User: The target is a PilZ domain-containing protein from Bacillales: MPGRSEGHQREFFRLRLEYALCADMTIVLVKGKTMEIGSTQVLIEDIGAGGLRFLSHLKMPANDQLVLQFATELCGQALKMYGHVVRTIPWETDYYEYAVRFTMEEEQHLEINRLVNRLAIRYRQKRTATEGRFYKGDRLTFLKELAQASLSMRASEA

The starting design is an antibody Fv: VH: EVQLQQSGPELVKPGASVKMSCKASGYDFTDSYMHWVKQKPGQGLEWIGFIEPFRGSPKYNEKFKGKATLTSDKSSSTAYMELSSLTSKDSAVYYCARDGPFYPGLDYWGQGTTLTVSS VL: DVLMTQTPLSLPVSLGDQASISCRSSQSLLFSEGDTYLEWYLQKPGQSPKLLIYKVSNRDSGVPDRFSGSGSGTDFTLKISRVEAEDLGVYYCFQETYLPFTFGGGTKLEIK

In silico complex, binder last:
Amino acid sequence: MPGRSEGHQREFFRLRLEYALCADMTIVLVKGKTMEIGSTQVLIEDIGAGGLRFLSHLKMPANDQLVLQFATELCGQALKMYGHVVRTIPWETDYYEYAVRFTMEEEQHLEINRLVNRLAIRYRQKRTATEGRFYKGDRLTFLKELAQASLSMRASEA
Amino acid sequence: EVQLQQSGPELVKPGASVKMSCKASGYDFTDSYMHWVKQKPGQGLEWIGFIEPFRGSPKYNEKFKGKATLTSDKSSSTAYMELSSLTSKDSAVYYCARDGPFYPGLDYWGQGTTLTVSS
Amino acid sequence: DVLMTQTPLSLPVSLGDQASISCRSSQSLLFSEGDTYLEWYLQKPGQSPKLLIYKVSNRDSGVPDRFSGSGSGTDFTLKISRVEAEDLGVYYCFQETYLPFTFGGGTKLEIK
């Protein structure tokens, strides 16, 4: 493999989504301890067999001891993906883009790749994917509304 | 080996535009953000903005909005910065720099492109 | 914008001396637990900057262990335990916690 240390992991292509894909994100492992802390919604911007990028209002550490579960639907099929944040980029004031590396069995990587390839074929055929959990609206508006709902819930619980 | 090769020096007149390039090799161009940094002669470093090459989505330092335009071409693994409405204040060395794919930090830098704006 | 203030502006040393460079930010650079996006770069004369330290204290690949970073919140320090001729140049701190990303003003490390 000439030239790139991570090229073989990136041999699976990553598909830029025409519309963001809404997913439920849950923290399921912290420092080796299995946990399930309540879920929140995130917007997936791109996805491939090795990882995804998502937008969120939550501050998430780039830490391989914090395993995240992403639950969504792609091409009519329910999909759960597991990984950890490897990179954080401020996207807007108080809103962030995260890169996730998957930590899953090889068979799960291949299943994701198959679904992503199927969606890519649809895109080449100019068939926009809007079904299921694709979000067609403004991404920042979605995140602002989600953040506002979270603040209202915390205030009512006080 | 990761390399960032920038286009050669530019000498331009005030009011013109210039588009400089940064060609990446030795890694997957779409996996890392590309940053642009300004350095006036004998002065410090100033962050211009970055582009995410997979989506072609730029973010700018507000100071450079309307001055700089960041683009990328995945097929040639090349990032571009266009500077418009040039004045003598734009004379500087401009660097591209890769943000690390696994850890934050500008781990590889181009050699710089010198821009001279003279009347 | 996050203001990054470096001191001193110039640091004359003899080879073999210990050097210490300070960087202070106008607000905390803590993003989340364990994540503070503060970096140090060295620019040698006539060269591009080179990454030395990321996330406060992690040396980039190939950086000698005589370089160490420390600090938290708003106060950060780069130390060079035994200055060598190849260490001479201008040091910059840089923050990636908040947009726009900002550099410090630089500290020139030079021979007495």
């Amino acid at each position: 493999m000439p030239g790139r240390s991570e090229g073989h992991q990136r041999e699976f292509f990553r598909l830029r989504l025409e519309y963001a894909l809404c997913a439920d994100m849950t923290i399921v492992l912290v420092k080796g301890k299995t946990m399930e802390i309540g879920s929140t919604q995130v917007l997936i911007e791109d996805i491939g067999a090795g990882g995804l990028r998502f937008l969120s209002h939550l501050k998430m550490p780039a830490n391989d001891q914090l395993v995240l579960q992403f639950a969504t639907e792609l091409c009519g099929q329910a999909l759960k993906m597991y990984g950890h944040v490897v990179r954080t980029i401020p996207w807007e004031t108080d809103y962030y883009e995260y890169a996730v590396r998957f930590t899953m069995e090889e068979e799960q990587h291949l299943e994701i790749n198959r679904l992503v390839n199927r969606l890519a074929i649809r895109y080449r055929q100019k068939r926009t994917a809007t079904e299921g959990r694709f979000y067609k609206g403004d991404r920042l508006t979605f995140l602002k509304e989600l953040a506002q709902a979270s603040l209202s819930m915390r205030a009512s619980e006080a | 080996e990761v390399q960032l090769q920038q286009s050669g020096p530019e000498l331009v007149k005030p009011g013109a535009s210039v588009k400089m390039s940064c060609k990446a090799s030795g890694y997957d161009f779409t996996d890392s953000y590309m940053h642009w940094v300004k350095q006036k002669p004998g002065q410090g470093l100033e962050w211009i903005g970055f582009i995410e090459p997979f989506r072609g989505s730029p973010k700018y330092n507000e100071k450079f909005k309307g001055k700089a335009t960041l683009t990328s071409d995945k097929s040639s693994s090349t990032a571009y910065m266009e500077l418009s409405s040039l004045t003598s204040k734009d004379s500087a060395v401009y660097y591209c720099a890769r943000d690390g794919p696994f850890y934050p930090g500008l781990d590889y830098w181009g050699q710089g492109t010198t821009l001279t704006v003279s009347s | 914008d996050v203001l990054m203030t470096q001191t001193p502006l110039s640091l004359p040393v003899s080879l073999g001396d210990q050097a210490s460079i300070s960087c202070r930010s106008s607000q905390s650079l803590l993003f989340s637990e364990g994540d503070t996006y503060l970096e140090w770069y060295l620019q040698k004369p006539g060269q591009s900057p080179k990454l030395l330290i990321y996330k406060v204290s992690n040396r980039d690949s190939g950086v000698p262990d005589r370089f160490s970073g420390s600090g938290s919140g708003t106060d950060f320090t780069l130390k060079i335990s035994r200055v060598e001729a190849e260490d001479l140049g201008v040091y910059y701190c840089f923050q990636e916690t908040y947009l726009p990303f900002t550099f410090g003003g630089g500290t020139k490390l030079e021979i007495k």

How does it sit?

Model: Structures and outcomes here are computed, not measured, with each mutation's effect inferred from how a structure prediction model rates the interface. Numbering is sequential along each chain. Binder residues carry HC (heavy chain) or LC (light chain); unlabelled residues are the target's.

HC Tyr33 and HC Phe50 rest on Ile89, LC Leu99 and LC Phe101 on Pro90, and LC Phe31 and LC Tyr37 on Thr88. Around them, the heavy chain forms salt bridges with Arg14, Glu45, Arg53, Arg87 and Glu92.

User: What does HC D28E + HC Y33R + LC K55W do?

Model: It gives a far poorer predicted binder, with no reliable placement. Originally, HC Tyr33 touches Ile89 and hydrogen-bonds to Glu97, while the other two positions make little contact. Losing the ring may be responsible, but this step doesn't isolate it.

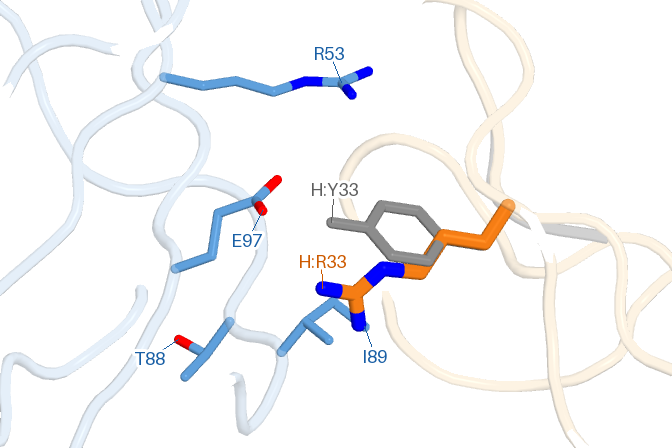
HC Y33R overlaid on the earlier pose near Arg53, Thr88, Ile89 and Glu97, with the old side chain gray, the new orange and target residues blue. Throughout, dashed lines are the polar contacts of just the one model drawn; the text counts only contacts that most of the models share.

User: And HC D28Y + HC D31E + LC S32N?

Model: Predicted binding is about unchanged, so the start remains the running best. In a shifted pose, HC Tyr28 gains Phe13 and LC Asn32 hydrogen-bonds to Lys59's backbone, but HC Glu31 lacks aspartate's salt bridge to Arg14. Gains and losses may cancel.

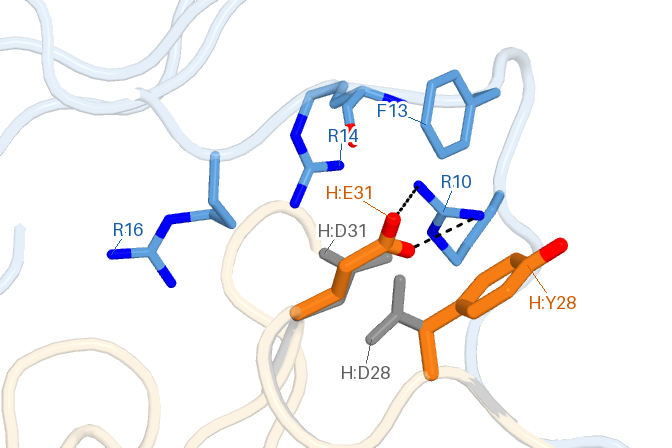
HC D31E + HC D28Y near Arg10, Phe13, Arg14 and Arg16, with the old binder overlaid on the new pose.

User: HC Y27F + HC Y33F + LC F31N?

Model: By the model, binding is far less likely, and the pose is uncertain. HC Tyr27 has no stable contact to lose. However, HC 33 loses the hydroxyl suited to Glu97, and LC 31 the ring lying against Lys59, Thr88, Tyr96 and Tyr98. Either could matter.

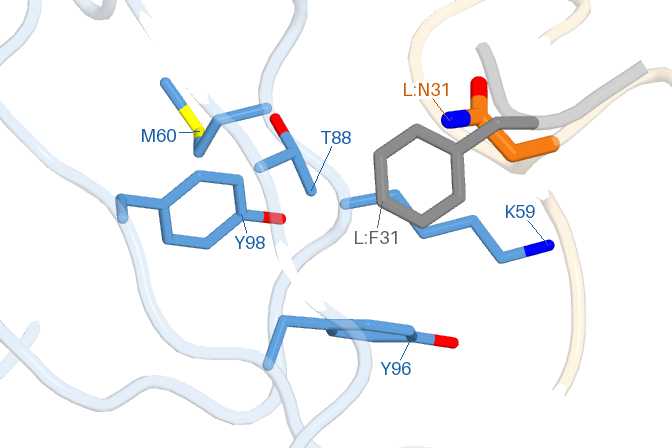
LC F31N overlaid on the earlier pose near Lys59, Thr88, Tyr96 and Tyr98.

User: What about HC F50I alone?

Model: It is a poorer predicted binder. Phenylalanine reaches Ile89 and isoleucine doesn't, suggesting that this spot needs reach as well as hydrophobicity.

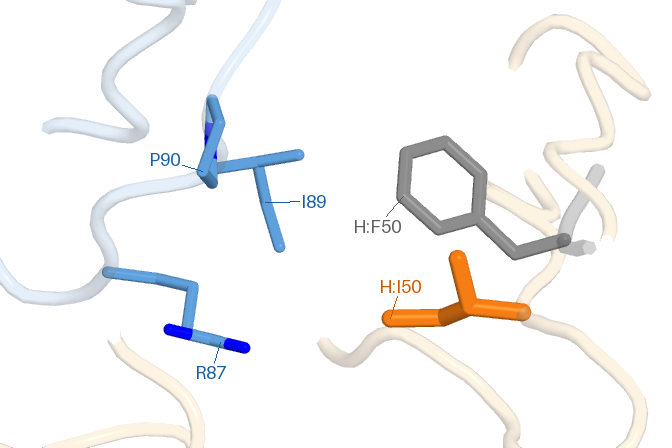
HC F50I beside Arg87, Ile89 and Pro90.

User: HC F54Y + HC F102V + LC S32A?

Model: This is a better predicted binder and becomes the running best. The pose shifts, and LC Ala32 settles against Lys59, Met60 and Pro61, which serine only grazes. HC 102 moves from Arg101 to Gln9 and Arg10, while HC 54 keeps Arg16 but leaves Arg14 and Asp46. Small, nonpolar alanine may fit its loop better, though the credit can't be divided.

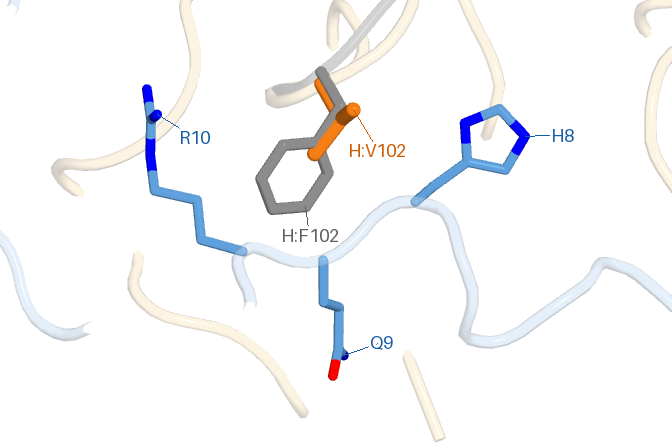
HC F102V near His8, Gln9 and Arg10, with the old binder overlaid on the new pose.

User: How does LC L99Y fare?

Model: The model finds it less likely to bind. Tyrosine keeps leucine's Pro90 contact, hydrogen-bonds to that backbone and reaches Trp91. Elsewhere, heavy-chain packing against His8, Glu92 and Glu97 disappears, so accommodating the ring may cost more than it adds.

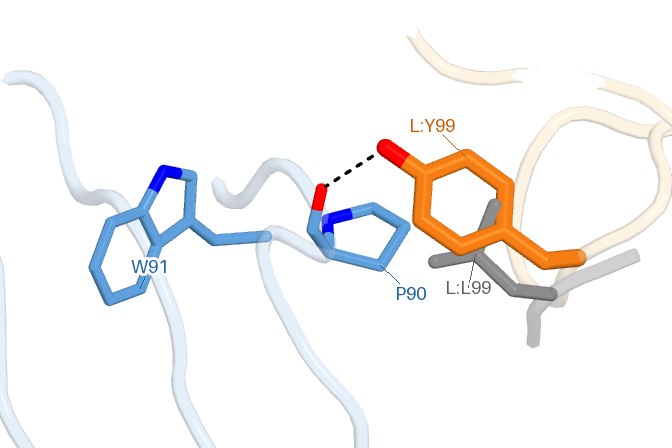
LC L99Y beside Pro90 and Trp91.

User: HC T30S + HC D31E + HC Y54D?

Model: The result is a poorer predicted binder. As the pose shifts, HC 30 loses its backbone hydrogen bond to Arg16, and HC 31 its salt bridges to Arg10 and Arg16. HC 54 trades packing against Arg16 for a backbone hydrogen bond. A looser hold on that arginine is a plausible cause.

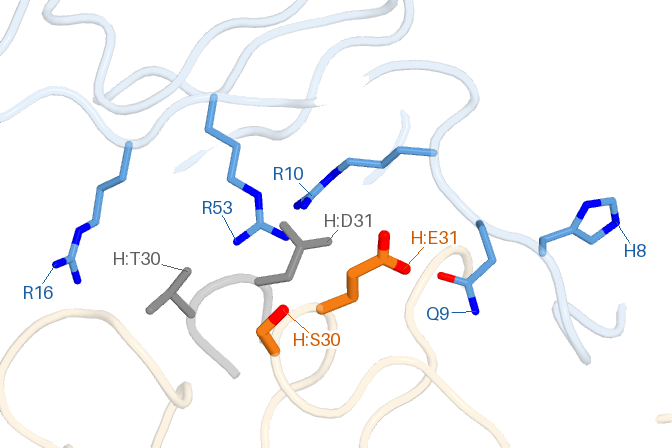
HC D31E + HC T30S near Arg10, Arg16 and Arg53.

User: What happens with HC S57R?

Model: Binding becomes more likely, by the model, and the mutation is carried forward. Serine merely brushes Arg139. Arginine lies along Trp91 and Glu92, hydrogen-bonding to the former's backbone and forming a salt bridge with the latter. Its length and positive charge appear to suit this strand.

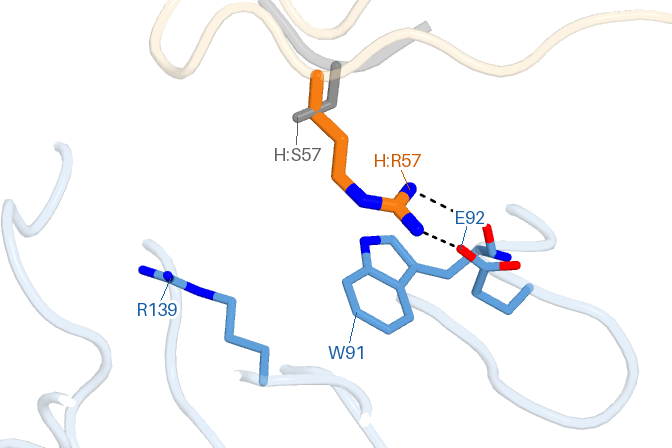
HC S57R with Trp91, Glu92 and Arg139.

User: HC Y27R + HC D28E + LC T97P?

Model: Together they make a poorer predicted binder. LC Pro97 meets Pro90 more fully than threonine, but HC Glu28 only skims Arg10, and HC Arg27 brings a like charge near it. HC Asp31 also loses its Arg16 salt bridge. The electrostatic costs may outweigh the packing.

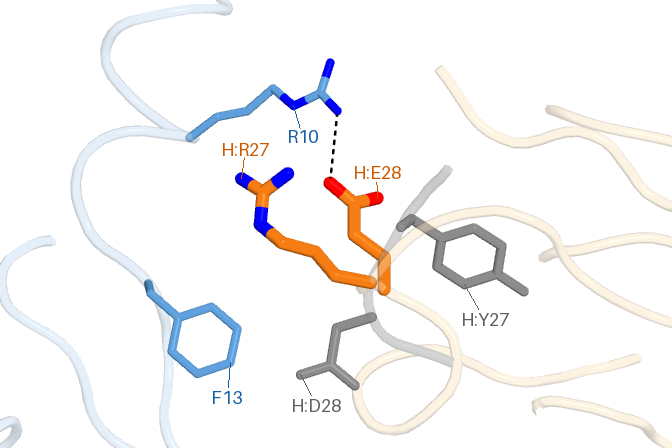
HC Y27R + HC D28E near Arg10 and Phe13, with the old binder overlaid on the new pose.

User: And HC Y54F + HC D99S + HC V102F?

Model: The model rates this more likely to bind, making it the running best. In a shifted pose, HC Phe102 nestles among Phe12, Arg14, Arg53, Val86, Ala99 and Val100, whereas valine reaches only Gly7. HC Phe54 adds Leu17 to its Arg16 contact, and HC 99 gives up its Arg87 salt bridge.

Both phenylalanines restore starting residues, yet the starting HC Phe102 lies against Arg101. Serine may let the loop seat that ring differently, although no step tests it alone.

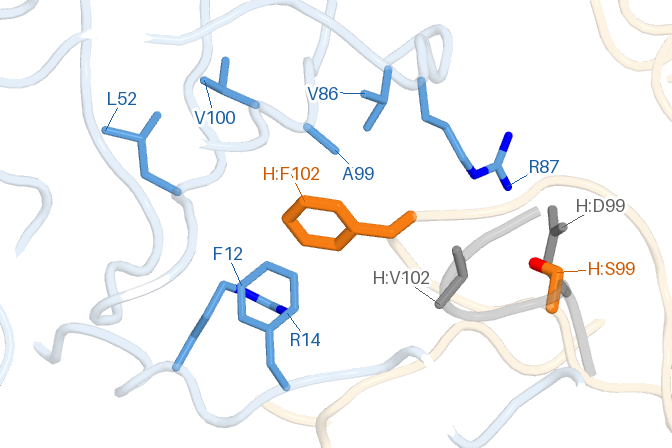
HC V102F + HC D99S among Phe12, Arg14, Val86, Arg87, Ala99 and Val100.

User: HC F54R?

Model: That is a poorer predicted binder. Arginine keeps the Arg16 contact and pairs with Asp46, but leaves Leu17 and approaches Arg14 and Arg53. HC Asp31 also loses Arg16. This patch seems too positive for another cation.

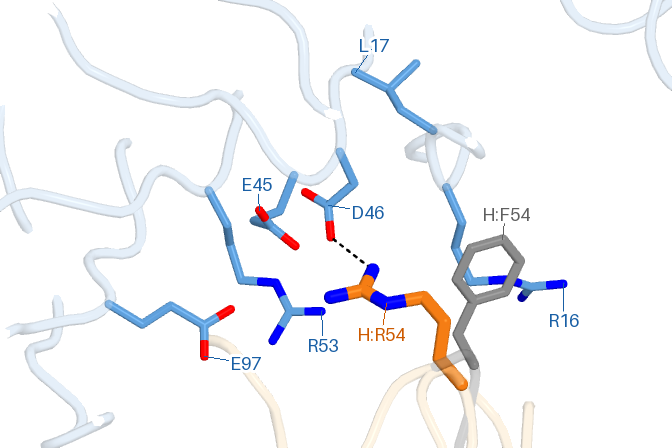
HC F54R near Arg16, Leu17, Asp46 and Arg53.

User: What about HC T30E + LC G34L + LC Y98E?

Model: It is much less likely to bind, by the model. HC 30 now hydrogen-bonds to Arg16 through its backbone, LC Leu34 presses against Pro61 and Asn63 where glycine hardly touches, and LC 98 still has no stable contact. HC Phe102 loses Phe12, and HC Arg57 its bond to Trp91. Replacing flexible glycine might strain the loop, but the contacts don't clearly explain so large a drop.

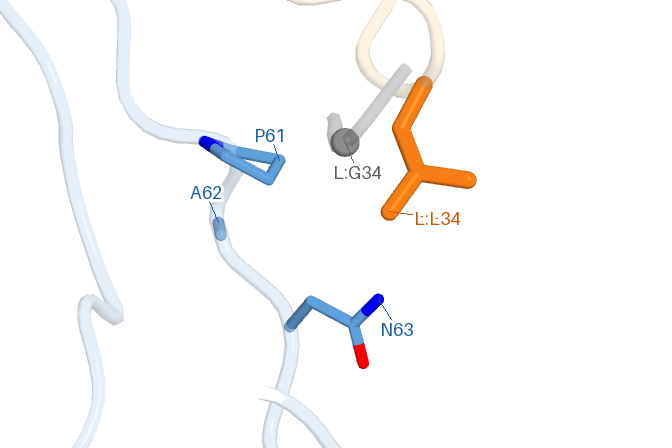
LC G34L beside Pro61, Ala62 and Asn63.

User: HC G26A + HC R57H + HC S99R?

Model: A far poorer predicted binder results, and the pose moves. HC His57 still touches Trp91 and Glu92, but a hydrogen bond to Glu92 replaces arginine's salt bridge and backbone bond. HC Arg99 reaches Thr88 and Ile89, while HC 26 stays unengaged. Lost charge at HC 57 or added bulk at HC 99 could be responsible.

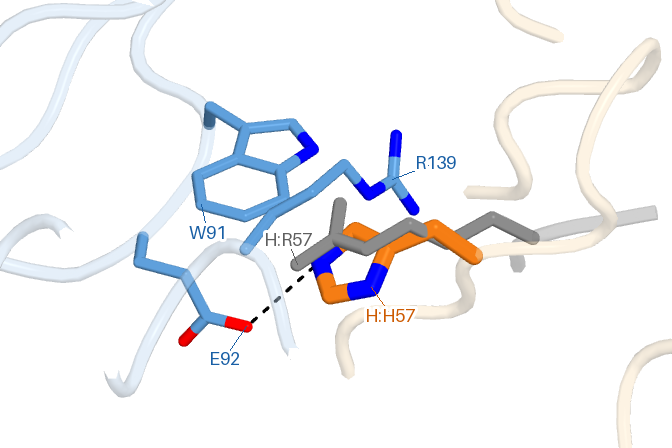
HC R57H with Trp91, Glu92 and Arg139.

User: And the framework mutation LC Y54W?

Model: By the model, it makes binding less likely. Neither ring holds a stable target contact, so the effect is presumably indirect: HC Arg57 loses its Trp91 backbone bond and its packing against Glu92.

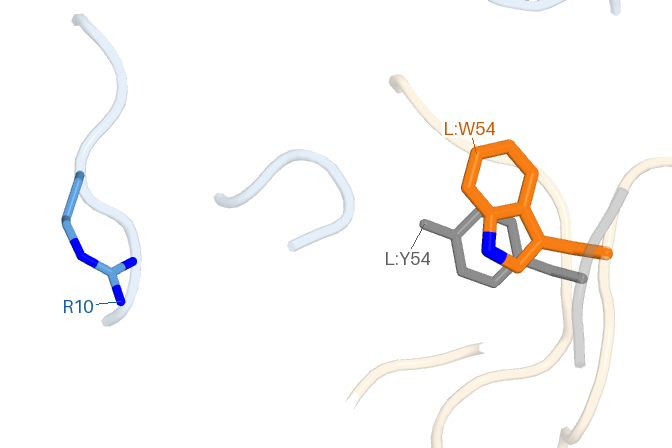
LC Y54W shown with Arg10.

User: HC D28I + HC T30D + LC F101K?

Model: This is a much poorer predicted binder. Arg16 loses both its salt bridge from HC 28 and its hydrogen bond from HC 30, and lysine at LC 101 fails to replace the ring against Pro90. Any of these losses could contribute.

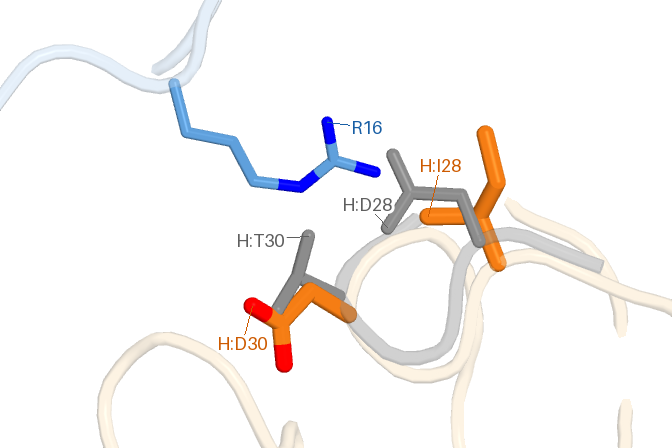
HC D28I + HC T30D shown with Arg16.

User: What does HC F54Y + HC R57V + LC D35I do?

Model: The model judges it less likely to bind. HC Tyr54 loses Leu17, LC 35 touches Ala62 either way, and short, neutral HC Val57 abandons Trp91 and Glu92. Given the effect of HC S57R alone, that last loss is the likeliest cause.

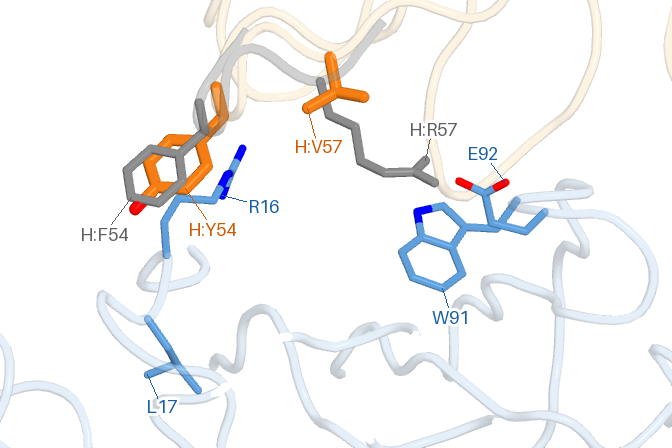
HC F54Y + HC R57V near Arg16, Leu17, Trp91 and Glu92.

User: Which design comes out best overall?

Model: The one carrying HC S57R + HC D99S + LC S32A, a far better predicted binder than the start, with a confidently modelled interface: VH: EVQLQQSGPELVKPGASVKMSCKASGYDFTDSYMHWVKQKPGQGLEWIGFIEPFRGRPKYNEKFKGKATLTSDKSSSTAYMELSSLTSKDSAVYYCARSGPFYPGLDYWGQGTTLTVSS VL: DVLMTQTPLSLPVSLGDQASISCRSSQSLLFAEGDTYLEWYLQKPGQSPKLLIYKVSNRDSGVPDRFSGSGSGTDFTLKISRVEAEDLGVYYCFQETYLPFTFGGGTKLEIK

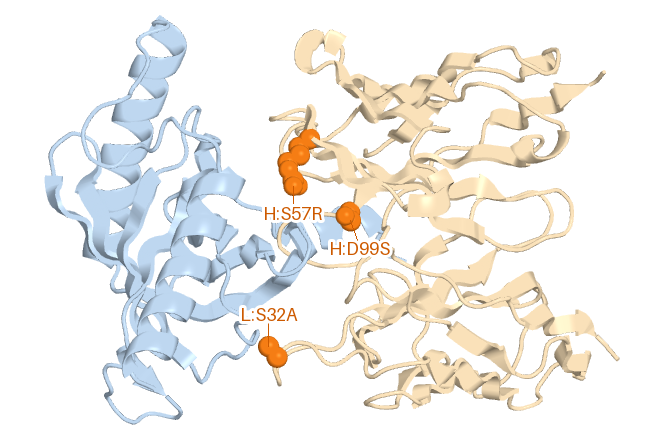
The final complex, with the target pale blue, the binder pale orange and side chains that differ from the start as orange spheres.

User: So what does this target want from a binder?

Model: The predictions favor aromatic and hydrophobic cover from Thr88 to Pro90, supplied by HC Tyr33, HC Phe50, LC Phe31, LC Tyr37, LC Leu99 and LC Phe101. They also favor a long cation at HC 57 for Trp91 and Glu92, the one gain isolated by a single mutation.

Around Arg16, they prefer aspartates at HC 28 and HC 31, threonine at HC 30 and a ring at HC 54. HC Phe102 near Phe12 and Val86, and small residues at HC 99 and LC 32, are supported only in combination.

They disfavor positive charge at HC 54 and possibly HC 27, shrinking HC 50, and enlarging LC 99 or LC 54. New contacts tend not to help predicted binding when established ones are lost with them.